The binder covers a largely nonpolar surface on a hydrogenase maturation protease from Halobacteroidaceae, where several strands and their flanking helices present hydrophobic side chains among a few charged ones. The binder is a nanobody (VHH) of 116 residues. All structures and binding outcomes described here are computed predictions, and none is measured.

The target sequence is: MGYELAVVGLGNTSRQDRGIGIYLLDSLQDRFSKYPIKFINGGVDGRDLFNLLQQLTVKKVIVLDTVEKIESPGSLNYLTMALDQAGRLEKLMIITIEVFETDWGSELSFPLVKKYKEISTEIESVIEQMLTRPLRINP

The starting binder sequence is: QLQLVESGGGLVQAGGSLRLSCTASGSVDQMQWFRQGPGKEREFVAVIYDLIGRAWYVDSVKGRFTISRDNAKNTLYLQMNSLKSEDTAVYYCAAILGPFDDDYYWGKGTRVTVSS

Residues are numbered sequentially along each chain, without an antibody numbering scheme. Each design adds one mutation to the parent, meaning the best binder up to that point, and is compared with it.

With R54S in place, the binder is predicted to underperform the parent. Binder R54 forms a salt bridge with target D65, whereas the serine variant has no reliably modelled position on the target. Serine is short and neutral, so the loss of both reach and charge is a plausible cause.

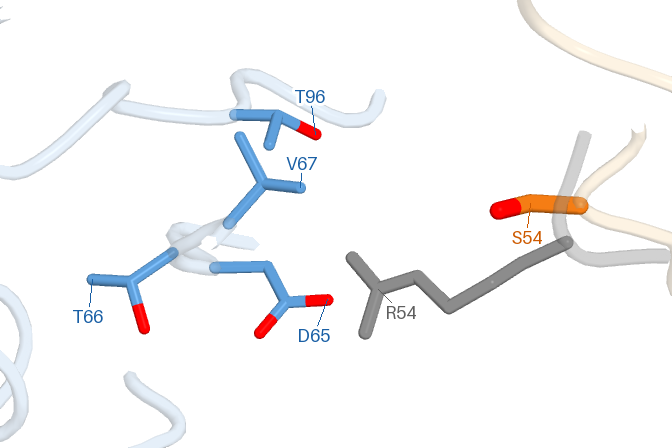
R54S is shown near target D65, T66, V67 and T96, with the variant laid onto the parent's pose, the old side chain gray, the new one orange and target residues blue. Here and below, any dashes link polar atoms that lie close in one sampled model; the description keeps to bonds found in a majority of the models.

The Q32G variant is expected to bind less strongly. In the parent, binder Q32 rests against target M81, but with glycine the binding arrangement becomes uncertain. Removing the side chain may leave a gap beside the methionine and may also loosen the nanobody's own backbone.

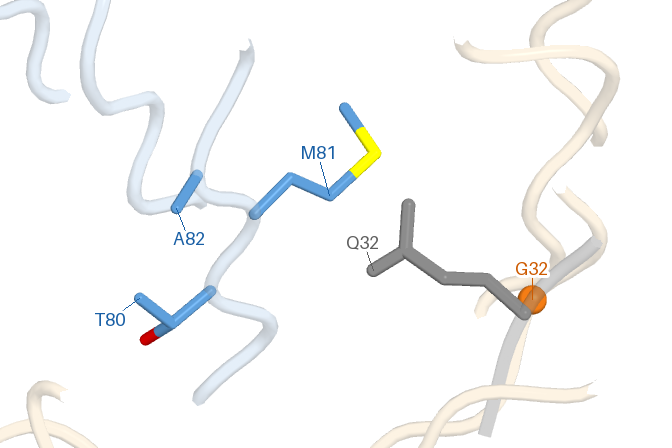
Q32G is shown with target T80, M81 and A82.

The R54H mutation is predicted to leave the binder less able to bind the target. No dependable complex emerges once histidine replaces the arginine that pairs with target D65. Histidine is shorter and mostly uncharged at neutral pH, which probably makes it a poor partner for this aspartate.

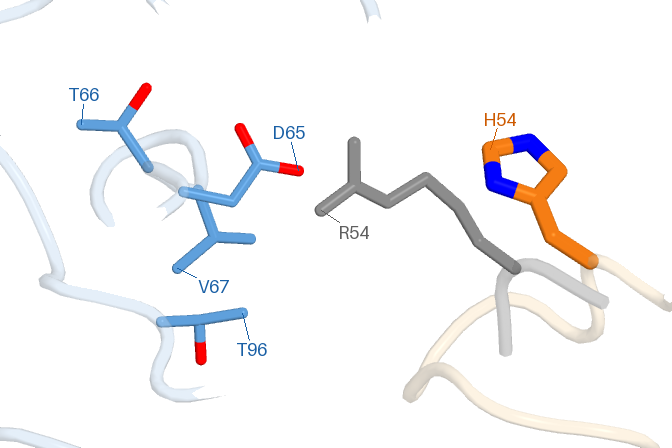
R54H is shown with target D65, T66, V67 and T96.

Introducing P99T into the binder lowers its predicted affinity. Binder P99 lies against target Y78 and makes a backbone hydrogen bond to target T80, while the threonine variant cannot be placed with confidence. Proline restricts the backbone, so it may hold this binder loop in a shape that fits the target strand.

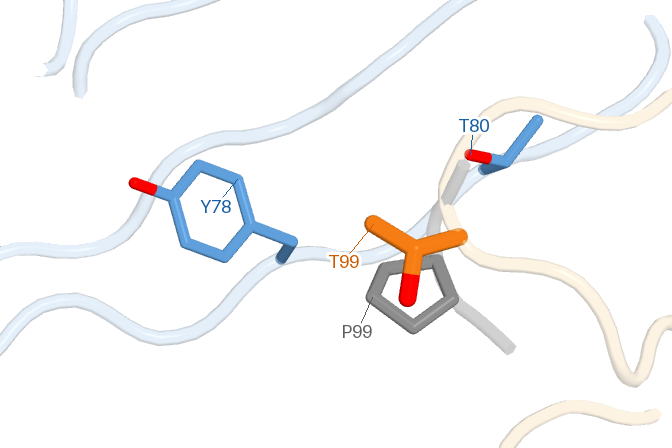
P99T is shown with target Y78 and T80.

Modelled binding after Q30F is weaker. Binder Q30 contacts target L79, and a phenylalanine might seem a natural neighbour for leucine. The variant has no well-defined bound position, however, so its contacts cannot show whether the added bulk or the lost amide is responsible.

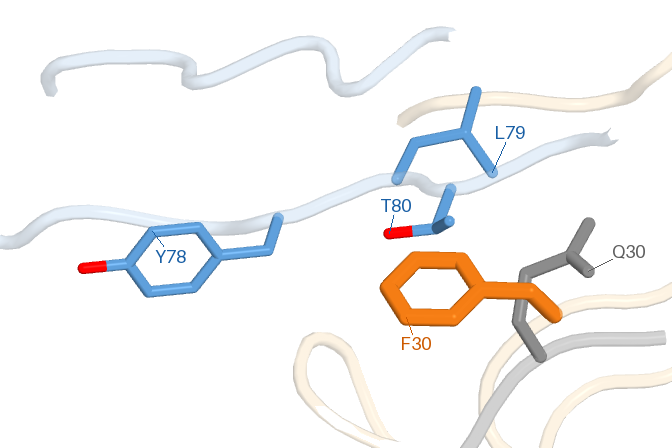
Q30F is shown with target Y78, L79 and T80.

When D29I is put into the binder, computed affinity falls. Binder D29 only grazes target Y78, yet the isoleucine variant yields no convincing complex. So slight a contact does not explain the decline, although a branched, nonpolar side chain could disturb the local loop.

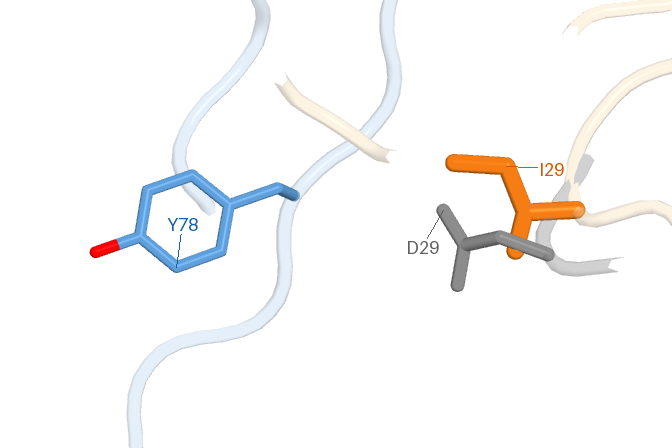
D29I is shown beside target Y78.

With R54L in place, the binder falls behind the parent in predicted binding. Leucine cannot form the salt bridge to target D65, and the variant's placement is unresolved. Small polar, aromatic and aliphatic replacements all fare worse, suggesting that this parent benefits from the length and positive charge of arginine.

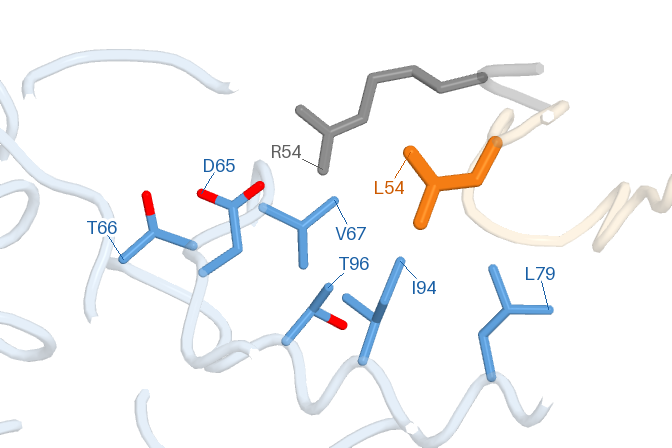
R54L is shown with target D65, T66, V67, L79, I94 and T96.

The Q30L variant is predicted to bind less strongly. Whereas binder Q30 sits against target L79, the leucine variant settles into no trustworthy arrangement. Leucine is close to glutamine in size, so this result and that of Q30F together hint that the polar amide matters here.

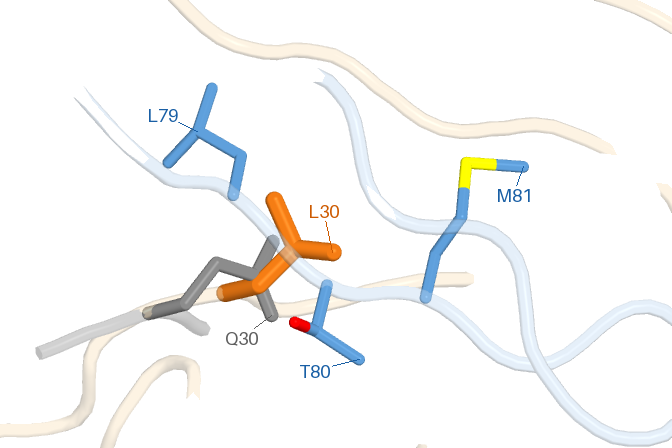
Q30L is shown with target L79, T80 and M81.

The Y104L mutation is expected to leave the binder better able to bind the target, and this design becomes the parent. Binder Y104 lies against target M81 and A82 and hydrogen bonds to their backbone. Leucine gives up those bonds, keeps the A82 contact and reaches target I137. Elsewhere, binder W56 trades target I94 for L53, binder D102 meets target R133, and the salt bridge from binder R54 to target D65 is lost.

A smaller aliphatic side chain may fit better between the target's alanine and isoleucine and let the interface resettle. The result also shows that a design can improve while losing polar contacts, including a salt bridge that appears important in the starting binder.

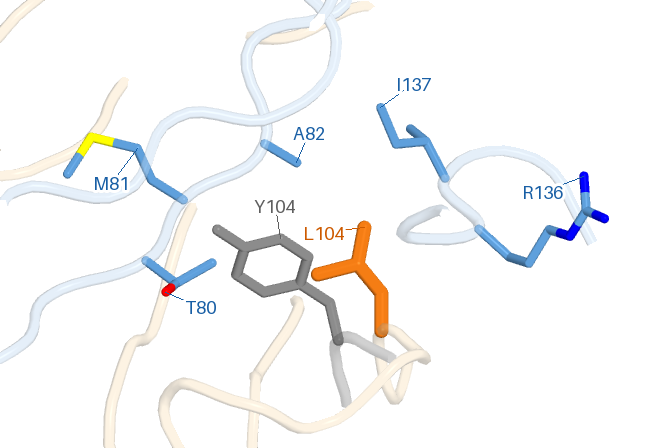
Y104L is shown with target T80, M81, A82, R136 and I137.

Introducing I96L lowers the computed affinity relative to the new parent. Binder I96 touches both T80 and M81 of the target, while leucine retains only T80. The two side chains are isomers, so the difference probably lies in shape, with isoleucine's branch near the backbone better placed to meet the methionine.

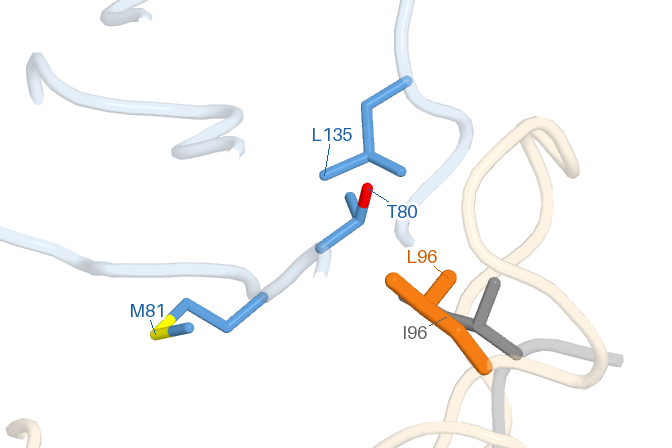
I96L is shown with target T80, M81 and L135.

Predicted binding after D29S is stronger, and the mutation is carried forward with Y104L. Binder D29 brushes target Y78, L79 and T80, whereas serine only skims L79. No added contact accounts for the gain. Serine may avoid the cost of bringing a charge near a nonpolar surface without adding the bulk of isoleucine, although D29I comes from a different parent.

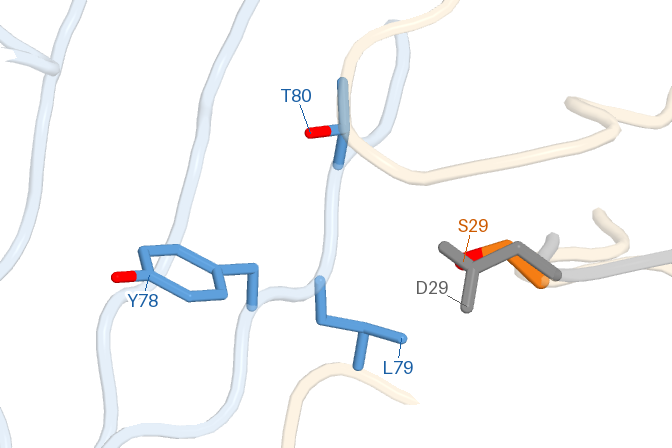
D29S is shown with target Y78, L79 and T80.

When Y49F is put into the binder, predicted affinity rises, and the mutation joins D29S and Y104L in the parent. Binder Y49 contacts target M81 and I94, and phenylalanine keeps both while adding target L79. Removing the hydroxyl probably suits this nonpolar patch, since burying a polar group without a partner is costly.

Neighbouring contacts shift too. Binder Q30 gains a hydrogen bond to the backbone of target T80, binder F44 meets target M81, and binder F34 moves from target A82 to L83. Binder L51 and W56 lose contact with target T96 and L83, respectively.

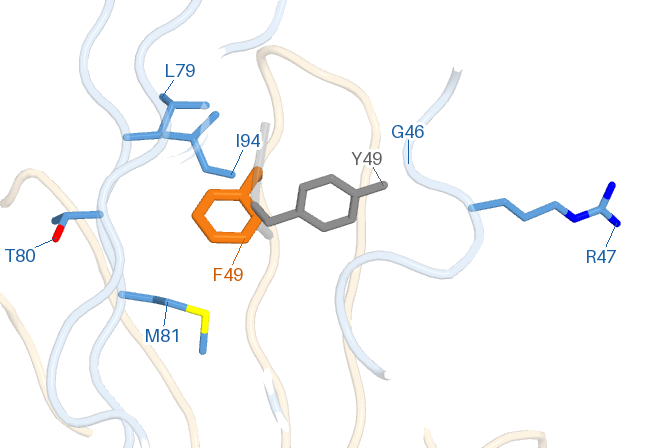
Y49F is shown with target G46, R47, L79, T80, M81 and I94.

With F49H in place, the binder is predicted to underperform the parent by a wide margin. Of the three target residues under the phenylalanine, histidine keeps L79 and loses M81 and I94. Among other shifts, binder Q30 gains a hydrogen bond to the backbone of target Y78, while binder Q32 loses one to the backbone of target A82. The smaller, more polar ring appears ill suited to covering the hydrophobic patch.

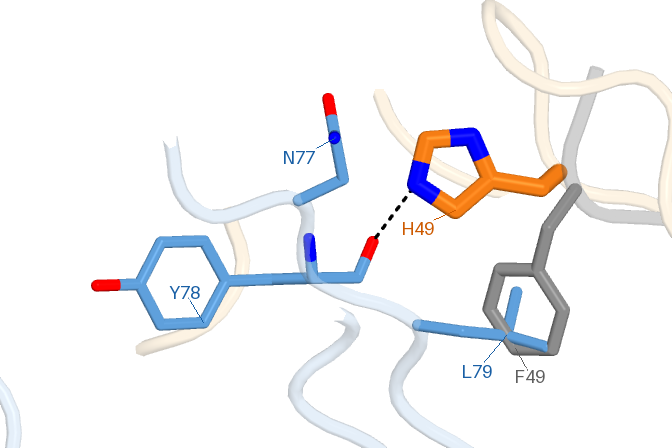
F49H is shown with target N77, Y78 and L79, with the parent laid onto the variant's pose.

The F49L variant is expected to bind far less strongly. Leucine makes only glancing contact with target I94, where phenylalanine spans L79, M81 and I94. Binder Q30 also loses its hydrogen bond to target T80, and new contacts, including a salt bridge from binder D103 to target R136, do not compensate. Hydrophobicity alone thus seems insufficient, and the four residues compared here point to a broad, nonpolar aromatic ring.

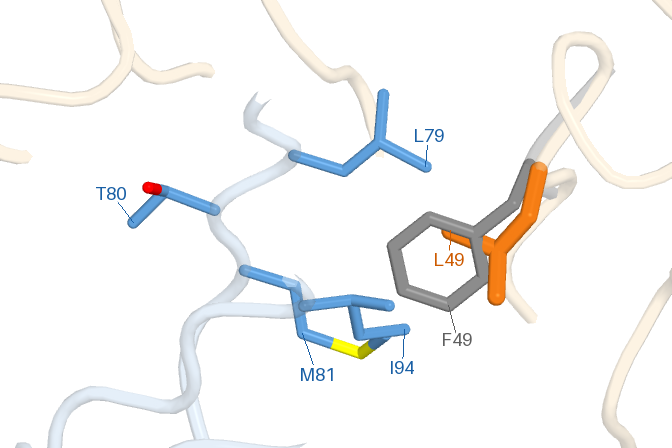
F49L is shown with target L79, T80, M81 and I94.

The F100S mutation is predicted to leave the binder much less able to bind the target. Binder F100 nestles against target Y78, M93 and V126, spanning two strands and a helix, while serine makes no persistent contact. The hydrogen bond from binder Q30 to target T80 also disappears. A new salt bridge between binder K62 and target D48 apparently cannot make up for vacating this hydrophobic site.

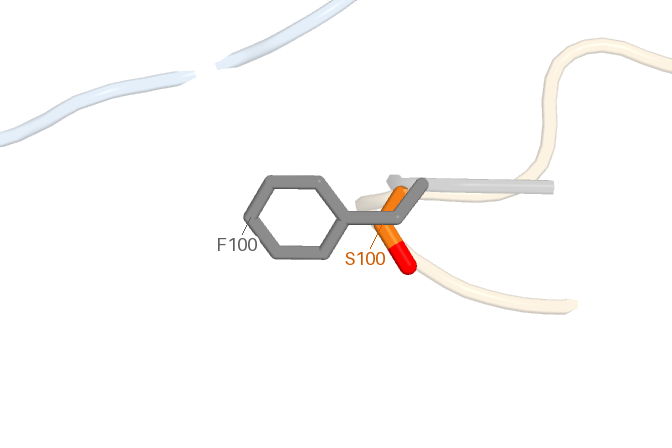
F100S is shown with the parent laid onto the variant's pose and no target residue near enough to draw.

Introducing P99R sharply lowers the modelled affinity. In this parent, binder P99 contacts target Y78 and T80 and makes a backbone hydrogen bond to target K91. Arginine loses only the T80 contact, and binder D103 gains a salt bridge to target R136. These modest changes do not explain so large a decline. As with P99T, the loss of proline's backbone constraint is a possible cause.

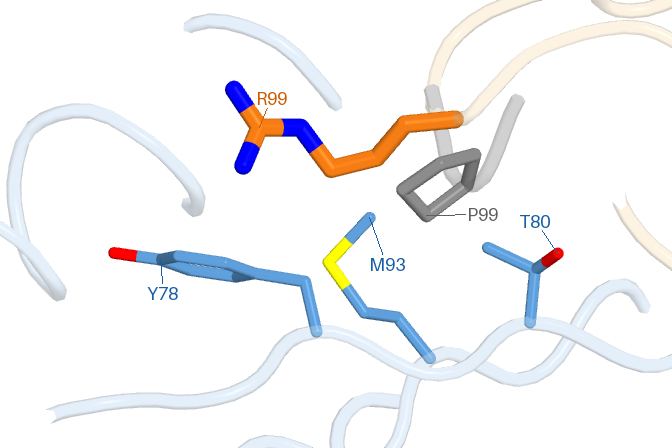
P99R is shown with target Y78, T80 and M93.

Computed binding after W56Y is weaker. Binder W56 spreads across target L49, F50, L53, M81 and L92, whereas tyrosine reaches only F50. Contacts gained elsewhere, such as binder L104 with target L89, do not offset this. The larger indole ring probably bridges the target's helix and strands in a way that a single ring cannot.

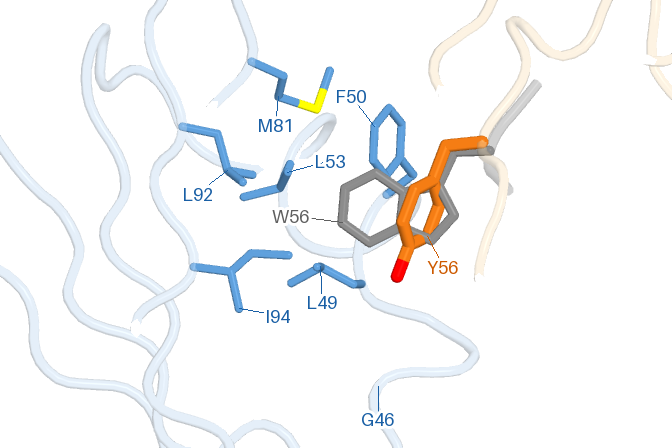
W56Y is shown with target G46, L49, F50, L53, M81, L92 and I94.

The best design overall carries D29S, Y49F and Y104L. Its predicted binding is far better than that of the starting binder, and its interface is modelled with confidence.

Its sequence is: QLQLVESGGGLVQAGGSLRLSCTASGSVSQMQWFRQGPGKEREFVAVIFDLIGRAWYVDSVKGRFTISRDNAKNTLYLQMNSLKSEDTAVYYCAAILGPFDDDLYWGKGTRVTVSS

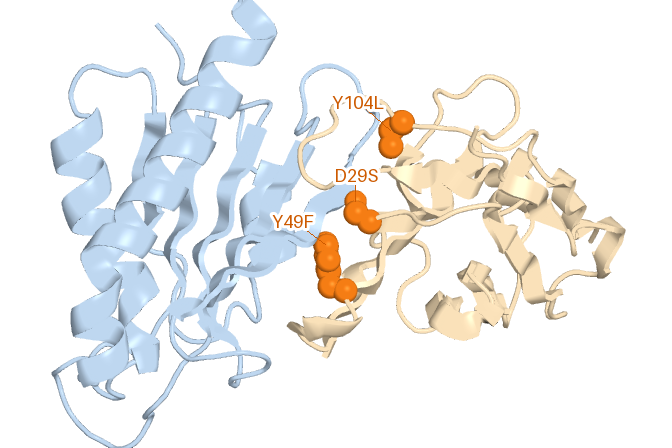
The whole final complex is shown with the target pale blue, the binder pale orange and the side chains changed by D29S, Y49F and Y104L as orange spheres.

Against this target, the predictions favor large aromatic side chains over three hydrophobic patches. Binder F49 covers target L79, M81 and I94, binder W56 links the helix bearing target L49, F50 and L53 to the strands, and binder F100 sits among target Y78, M93 and V126. Around these, the binder does best with isoleucine at 96, proline at 99, leucine in place of tyrosine at 104, and a small, neutral serine at the marginal position 29.

The predictions also favor keeping binder Q30 and Q32, which hydrogen bond in the final complex to the backbone of target T80 and A82, and binder R54, which again pairs with target D65. Further salt bridges join binder R42 to target D84 and binder D102 to target K91 and R133, though no mutation tests them directly. The changes to avoid are smaller or more polar residues at binder positions 49, 56 and 100, bulky nonpolar residues at 29 and 30, removal of the side chain at 32, and replacement of the arginine at 54 or the proline at 99.